User: The target is the Immunity protein 30 domain-containing protein from Clostridium intestinale.

Target sequence: MESDIENIVNKIMNFKPRNDDWFELEEILEELYNSNRAVLGLEAMLRIYERYPDEDNDILWGMLHGIEGIENYEVKVIESIARTPSFFGILMINRMLNAKIYSIENMNLIDILKSVVDNPSATNYVKETANHFISI

Starting minibinder sequence: MLTREERVAELLEELFDRAVEELDENVDTMTPGDEWNFMRDLRRQYRRIVADSDDDDDYDLYIPLDYFYGRIRELRRRR

Backbone model:
């Protein structure tokens, strides 16, 4: 039981799409969520966004919705953005702003988006997206 | 007379009406796995319906589904 969740989390940590095929990730995430211990995979899922910061597909949208269902996910998203800004990372920040959540543990969410714009590790696509979210 | 786009919209409305009813009946007992499976099945049905549309029609797969994720979160916060 404990080794089963470790294997699931390791599959997420090591996931790489072959030929732009993300379907295997959806199967792994099904295993994770059906384990009813999805919080143990939260960091690994966020690391996928960090490895593929410009990727936008329906599997990664499903993962975003799954992450948002994990209680207290917001702090981990902010930590992920500080490590490596990603499209889905900042998209979750924007979705918090749309829900009228402006800070998490005294960290201002608009300031987090501004820091992405100035982050040399962020891709141009992610910076442009963060600028867009700041202006709306 | 319904166009193809109007027929797709009608099918989507029926899908979402049924999904709302199913969610309202079950949300208090759904595990995270049940939520994942519900949303996965909804995504697949949505994709099947929009795949019948013309290639010139671009349907955003994600925005209509946000309603259901938001509703799950709202209902859990209330009870």
């Amino acid at each position: 039981m404990e080794s089963d969740i470790e294997n699931i989390v390791n599959k997420i940590m090591n996931f790489k799409p072959r030929n732009d095929d993300w379907f295997e990730l959806e199967e792994i995430l099904e295993e994770l969520y059906n384990s009813n211990r999805a919080v143990l995979g939260l960091e690994a899922m966020l690391r996928i966004y960090e490895r593929y910061p410009d990727e936008d597909n329906d599997i990664l949208w499903g993962m975003l919705h799954g992450i948002e269902g994990i209680e207290n996910y917001e702090v981990k998203v902010i930590e992920s953005i500080a490590r490596t800004p990603s499209f889905f990372g900042i998209l979750m920040i924007n979705r918090m702003l749309n829900a009228k959540i402006y800070s998490i543990e005294n960290m201002n969410l608009i300031d987090i988006l501004k820091s992405v714009v100035d982050n040399p590790s962020a891709t141009n696509y992610v910076k442009e997206t963060a600028n867009h979210f700041i202006s709306i | 007379m319904l166009t193809r786009e109007e027929r797709v919209a009608e099918l989507l409305e029926e899908l979402f009406d049924r999904a709302v009813e199913e969610l309202d009946e079950n949300v208090d007992t759904m595990t995270p796995g049940d939520e994942w499976n519900f949303m996965r099945d909804l995504r697949r049905q949505y994709r099947r319906i929009v795949a019948d549309s013309d290639d010139d029609d671009d349907y955003d797969l994600y925005i209509p589904l946000d309603y259901f994720y938001g509703r799950i979160r709202e209902l859990r916060r209330r009870r």

All structures and binding effects discussed here are computed, and none are measured.

What happens when the binder takes R43->H and Y69->Q?

Reply: This mutant is less likely to bind, by the model. In the parent sequence, R43 on helix 2 forms a salt bridge with the target's E26, and Y69 on helix 3 rests against the target's H65. The substitutions remove a full positive charge and an aromatic ring. No reliable pose emerges, so either loss could be responsible.

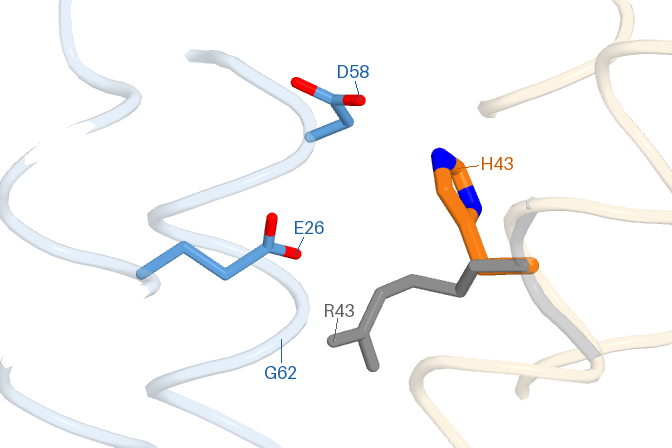
R43->H overlaid on the parent's pose near target E26, D58 and G62, with the old side chain gray, the new one orange and target residues blue. Dashes in these pictures mark polar contacts in a single prediction; only those that persist from model to model count as bonds in the text.

User: What about G33->N with L61->A?

Reply: The model finds it less likely to bind. The binder's G33, on helix 2, makes a backbone-to-backbone hydrogen bond with target Y33, while L61 on helix 3 only grazes target D58. A side chain in place of glycine may hinder that close approach, but the mutant cannot be placed with confidence.

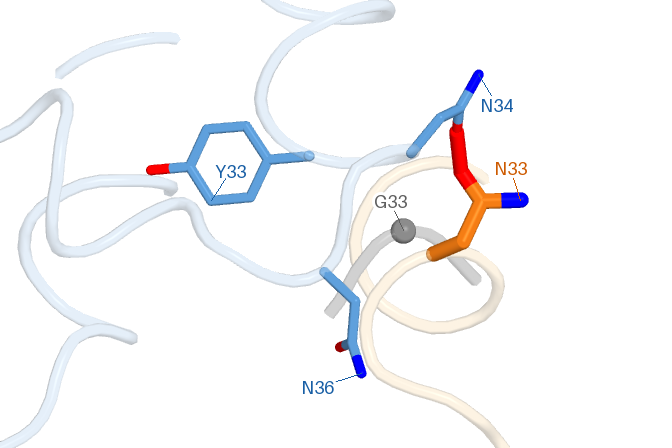
G33->N beside target Y33, N34 and N36.

User: And R47->K, L61->A and Y62->F together?

Reply: It is about as likely to bind, by the model, and the parent sequence stays. On helix 2, K47 keeps arginine's salt bridge to target D58. On helix 3, F62 still lies against target W61, trading target N57 for D58, and A61 remains peripheral. Keeping the charge and the ring seems sufficient. Tolerance of A61 here also casts suspicion on G33->N in the previous mutant.

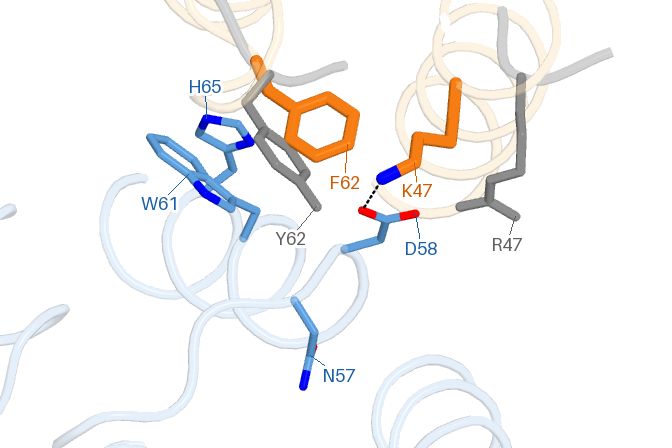
Y62->F and R47->K among target N57, D58, W61 and H65.

User: How does R47->L with Y69->K fare?

Reply: Binding becomes far less likely in the model, which finds no dependable pose. Leucine cannot replace R47's salt bridge to target D58, and lysine lacks the ring that Y69 lays against target H65. Both losses may matter.

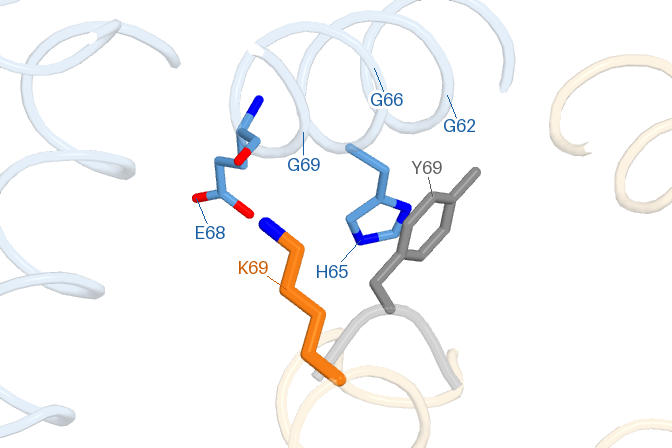
Y69->K overlaid on the parent's pose near target H65, E68 and G69.

User: What do R40->A and D66->L do?

Reply: They make the binder less likely to bind, by the model, and leave its placement uncertain. R40 on helix 2 lies against target E26 and pairs with target E30. D66 on helix 3 hydrogen-bonds to target H65 and pairs with target R95. Neither nonpolar replacement can form a salt bridge, which plausibly weakens the hold of both helices.

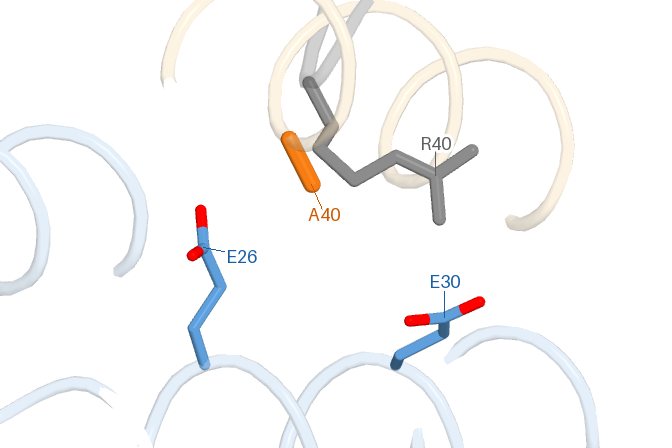
R40->A beside target E26 and E30.

User: Suppose the substitutions are N37->Q, R43->Q and Y62->F.

Reply: The prediction is a mutant less likely to bind. Glutamine lengthens N37, the helix 2 residue that hydrogen-bonds to target N34, and removes the charge R43 offers target E26. F62 keeps the ring that meets target W61 and was tolerated earlier, so the glutamines are likelier causes, though there is no trustworthy pose to check.

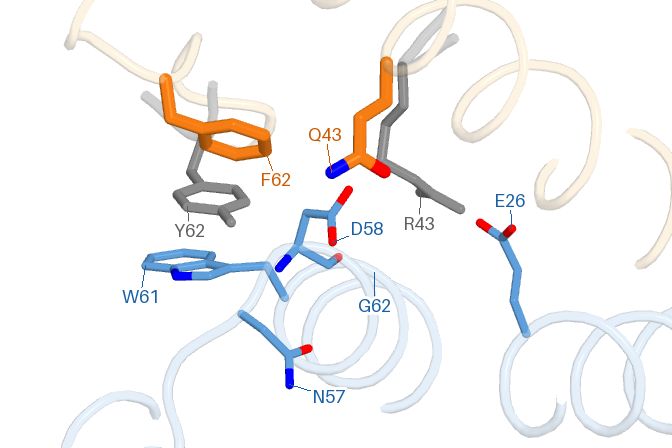
Y62->F and R43->Q overlaid on the parent's pose near target E26, N57, D58 and W61.

User: And R43->L with Y62->F?

Reply: By the model, this is also less likely to bind, with no settled pose. Leucine gives the acidic target E26 nothing to pair with. Since F62 can preserve tyrosine's contact with target W61, losing R43 is the more plausible cost.

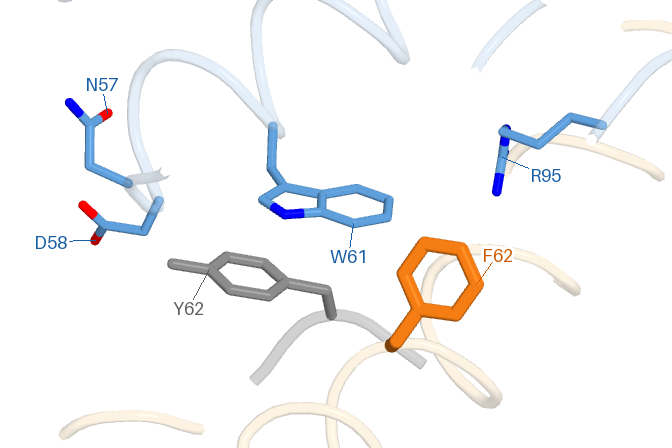
Y62->F overlaid on the parent's pose near target N57, D58 and W61.

User: What comes of P32->Q and R40->M?

Reply: The mutant is more likely to bind, by the model, and becomes the parent sequence. P32, at the start of helix 2, only brushes target Y33 and N36. Q32 nestles against target Y33, N36 and A38, hydrogen-bonding through its backbone to N36 and also bonding to the target backbone at R37 and A38. Glutamine's amide suits such exposed backbone groups.

M40 stays against target E26 but gives up the E30 salt bridge. Elsewhere, binder G33 gains a hydrogen bond to target N36, and R43 gains one to target H65. Q32 looks like the main contributor, although it is not tested alone.

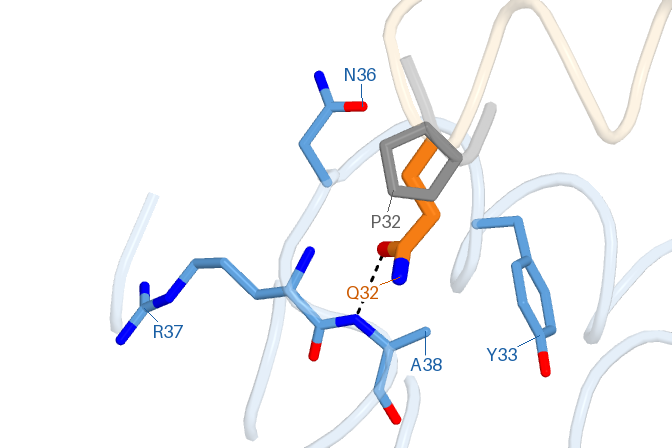
P32->Q against target Y33, N36, R37 and A38.

User: On that parent, what about G33->L and Y62->H?

Reply: The model rates it less likely to bind. L33 touches target N34 but loses glycine's backbone hydrogen bonds to target Y33 and N36. Neighboring Q32 loses its Y33 packing and its backbone bond to N36, suggesting that leucine dislodges this end of the helix. H62 keeps contact with target W61 but not D58. New contacts, including binder R44 with target E30, apparently do not compensate.

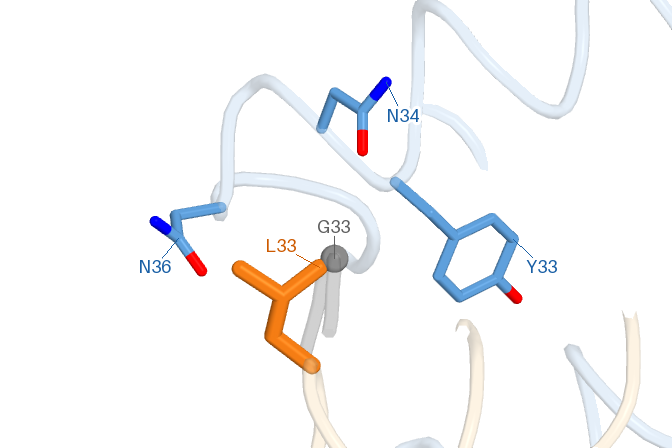
G33->L beside target Y33, N34 and N36.

User: How about G33->D, R47->I and L61->V?

Reply: That combination is far less likely to bind, by the model, and yields no credible pose. Aspartate puts a charged side chain where G33 approaches target Y33 and N36. Isoleucine removes R47's salt bridges, which in this parent reach target E26 and D58. L61 hardly meets the target, so the other substitutions are the stronger suspects.

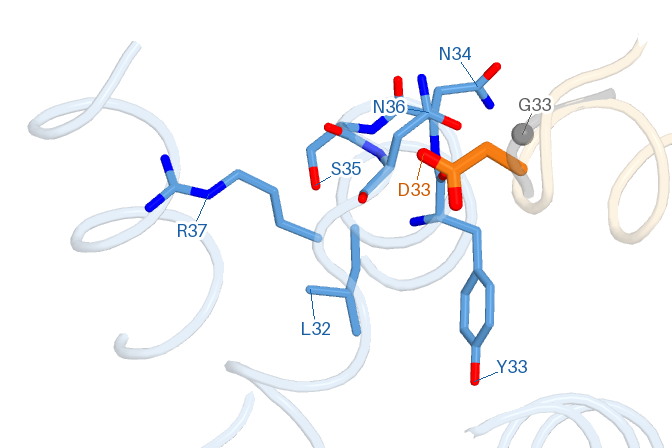
G33->D overlaid on the parent's pose near target Y33, N34 and N36.

User: What is the effect of M40->R, L61->I and Y62->E?

Reply: Binding is more likely in the model, and this becomes the parent sequence, with Q32 retained. R40 restores the salt bridge to target E30, while I61 makes no lasting contact. E62 stays against target W61 as tyrosine did and adds a hydrogen bond to target H65, despite sitting near the like charge of target D58.

Binder W36 gains packing on target M63 and G66, though R43 and D66 lose their hydrogen bonds to target H65. The restored bridge and the rearranged contacts may both help.

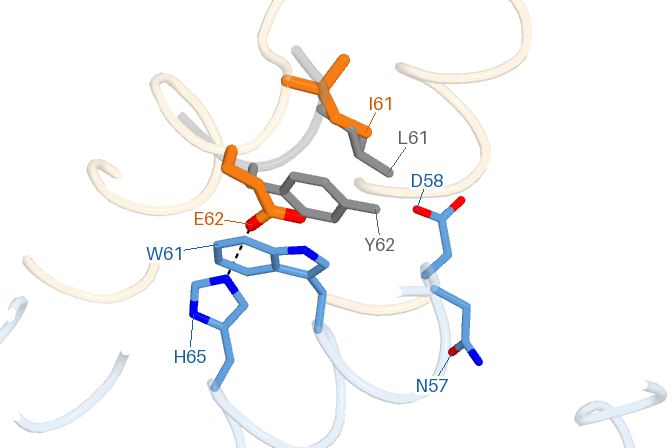
Y62->E and L61->I near target N57, D58, W61 and H65.

User: What about N37->L, R43->M and R76->I?

Reply: The model makes this mutant far less likely to bind. L37 loses asparagine's hydrogen bond to target N34. R43, which in this parent packs against target W61 and pairs with target D58, gives way to a methionine resting on target H65. I76 on helix 3 loses only a glancing contact with target G69. The pose shifts and binder W36 leaves target G62 and M63, so the lost polar contacts may have helped position helix 2.

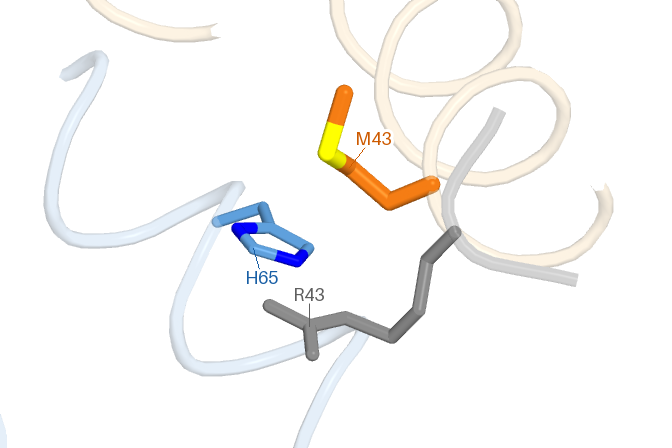
R43->M beside target H65, with the old binder overlaid on the new pose.

User: And E62->Q with R73->K?

Reply: It comes out less likely to bind, by the model. Q62 remains against target W61 and removes the like-charge pairing with target D58, but loses the hydrogen bond to target H65. On helix 3, K73 just reaches target E68, where arginine had no stable contact. Binder R43 also switches from target D58 to E26, and D66 regains its H65 bond. These mixed changes do not clearly explain the decline.

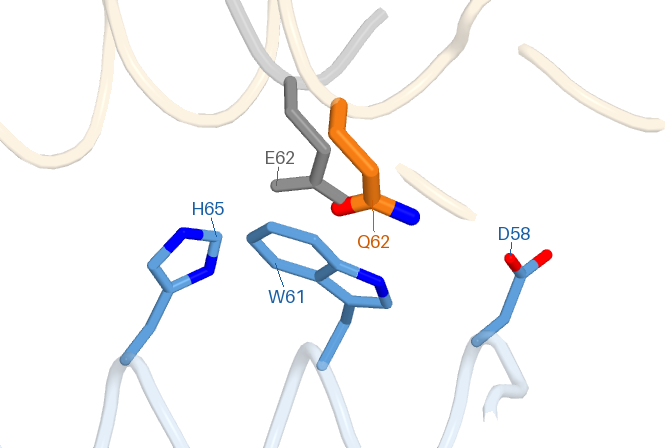
E62->Q among target D58, W61 and H65.

User: What happens with R47->M and D66->S?

Reply: Predicted binding is far less likely, and no convincing pose remains. R47 pairs with target D58 and D66 with target R95. Methionine and serine are both neutral, so each helix loses a salt bridge, probably a compounded cost.

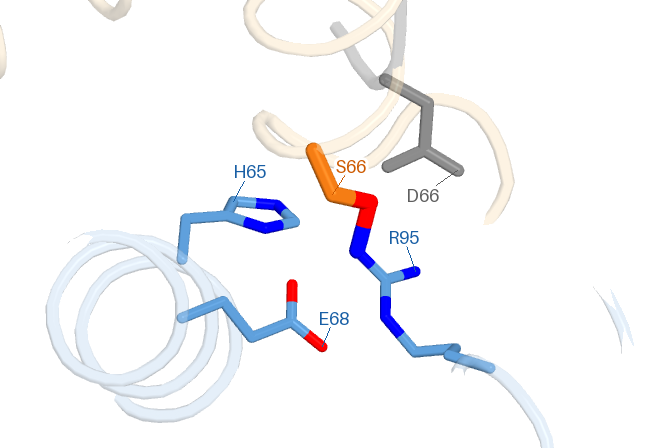
D66->S near target H65, E68 and R95.

User: And with R43->I and D66->P?

Reply: This too is far less likely to bind, by the model. Isoleucine cannot keep R43's bridge to target D58. Proline removes D66's bridge to target R95 and, lacking a backbone NH, may distort helix 3. With the pose unresolved, these explanations remain inferences.

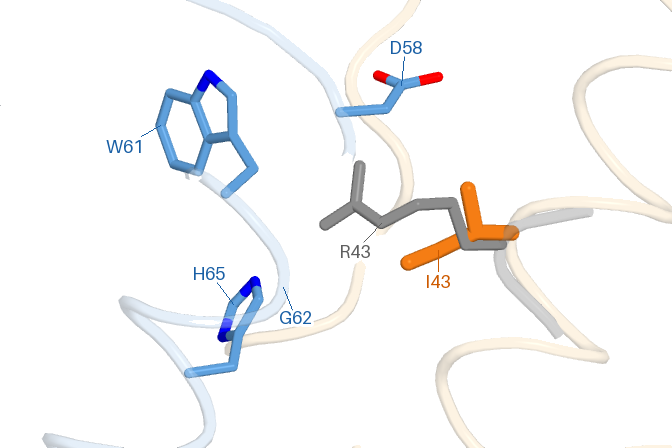
R43->I overlaid on the parent's pose near target D58, W61, G62 and H65.

User: How does R43->H with Y69->R do?

Reply: By the model it is more likely to bind, and it becomes the parent sequence. H43 gives up the bridge to target D58, but packs against target W61 and H65 and hydrogen-bonds to H65, a role suited to a polar ring. R69 exchanges tyrosine's packing and backbone hydrogen bonds around target H65, E68 and G69 for packing and a salt bridge with E68, despite the nearby positive target R95.

Binder E62 now pairs with target R95, M39 meets target H65, and W36 hydrogen-bonds to the backbone of target G62. Some contacts go, including binder N37's bond to target N34. H43 fared poorly alongside Q69 in the starting sequence, so its value seems to depend on its surroundings.

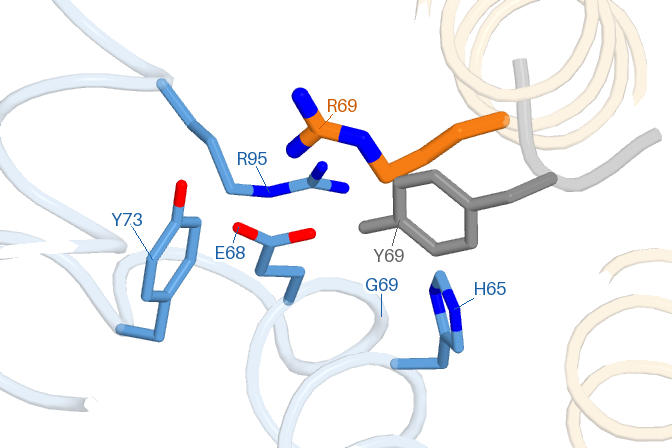
Y69->R near target H65, E68, G69 and R95.

User: What about the binder's N37->R and D58->E?

Reply: The mutant is less likely to bind, according to the model. N37 has no persistent contact in this parent, whereas R37 pairs with target E30 and hydrogen-bonds to target N34. The binder's loop position 58 holds no steady contact either way. However, binder W36 loses its packing on target G62, and D66 loses its bridge to target R95. The new contacts may come at the expense of more useful ones.

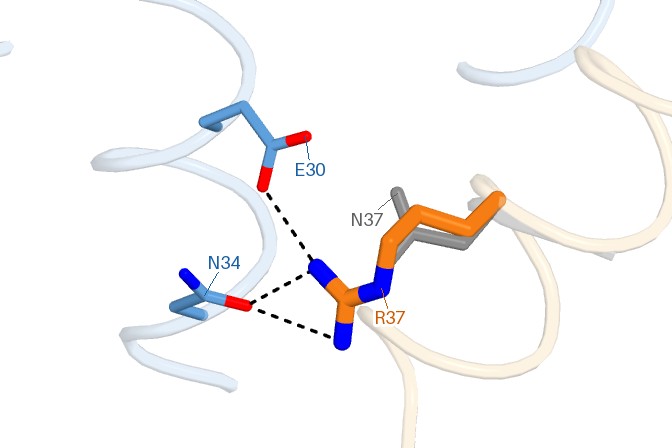
N37->R beside target E30 and N34.

User: And T31->K with G33->M?

Reply: The model judges it far less likely to bind and cannot place it reliably. T31, in the loop before helix 2, only skims target N36, and lysine adds length and charge there. Methionine probably crowds the backbone hydrogen bond between G33 and target Y33, consistent with the other glycine replacements.

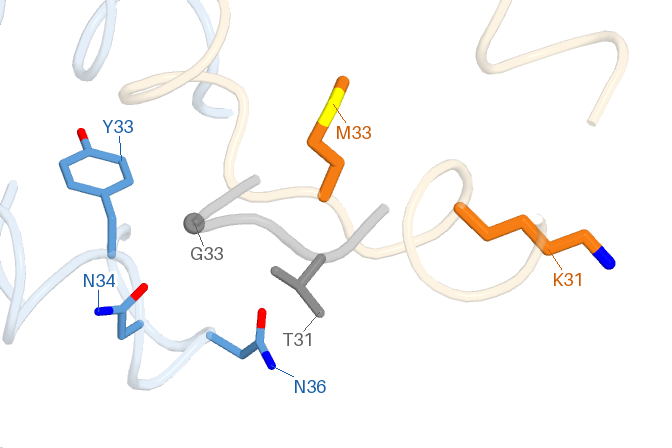
G33->M and T31->K overlaid on the parent's pose near target Y33, N34 and N36.

User: What do D34->Q, D58->E and Y59->D do in the binder?

Reply: They leave it far less likely to bind, by the model. Position 34 on helix 2 and loop positions 58 and 59 make no steady target contact before or after. Yet binder R69 trades its bridge to target E68 for a backbone bond to target H65, and R73 loses its hydrogen bond to E68's backbone. An indirect effect on helix 3 is possible, but the contacts do not account for so large a drop.

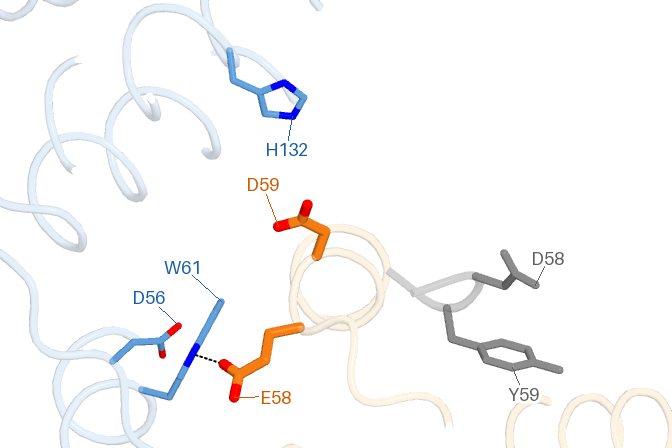
Binder D58->E and Y59->D near target D56, W61 and H132, with the old binder overlaid on the new pose.

User: Which design is best overall, and what does this target want from a binder?

Reply: The best carries P32->Q, R43->H, L61->I, Y62->E and Y69->R. By the model, it is far more likely to bind than the starting sequence, and its interface is predicted with confidence.

Final sequence: MLTREERVAELLEELFDRAVEELDENVDTMTQGDEWNFMRDLHRQYRRIVADSDDDDDYDIEIPLDYFRGRIRELRRRR

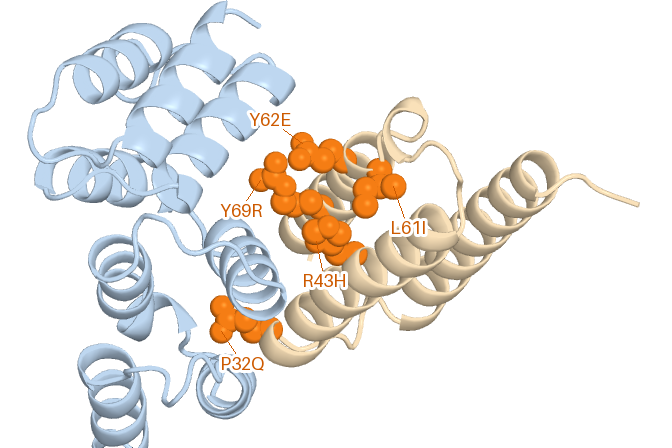
The final complex, with the target pale blue, the binder pale orange and side chains that differ from the start as orange spheres.

At the start of binder helix 2, the predictions favor glutamine at 32, bonding to the target's N36 to A38 stretch, and glycine at 33, allowing a close backbone approach to target Y33. W36, never substituted, supplies a large ring against target L29, E30, Y33, G62 and G66.

Further along, they favor positive side chains at 40, 44 and 47, facing the target's acidic E26, E30 and D58, with lysine apparently acceptable at 47. Position 43 suits arginine or, in the final setting, histidine, which joins M39 against target H65.

On helix 3, the favored pattern is acidic E62 and D66 toward target R95, then basic R69 toward target E68. R73 reaches E68's backbone, and R76 pairs with target E71. Position 61 contributes little direct contact.

Because substitutions come in groups, the cautions rest on recurring patterns. The predictions disfavor any tested side chain at 33, aliphatic residues or methionine at 43 and 47, and loss of the acid at 66. They also favor preserving the existing network, since an added salt bridge or a change away from the interface can accompany lost contacts elsewhere.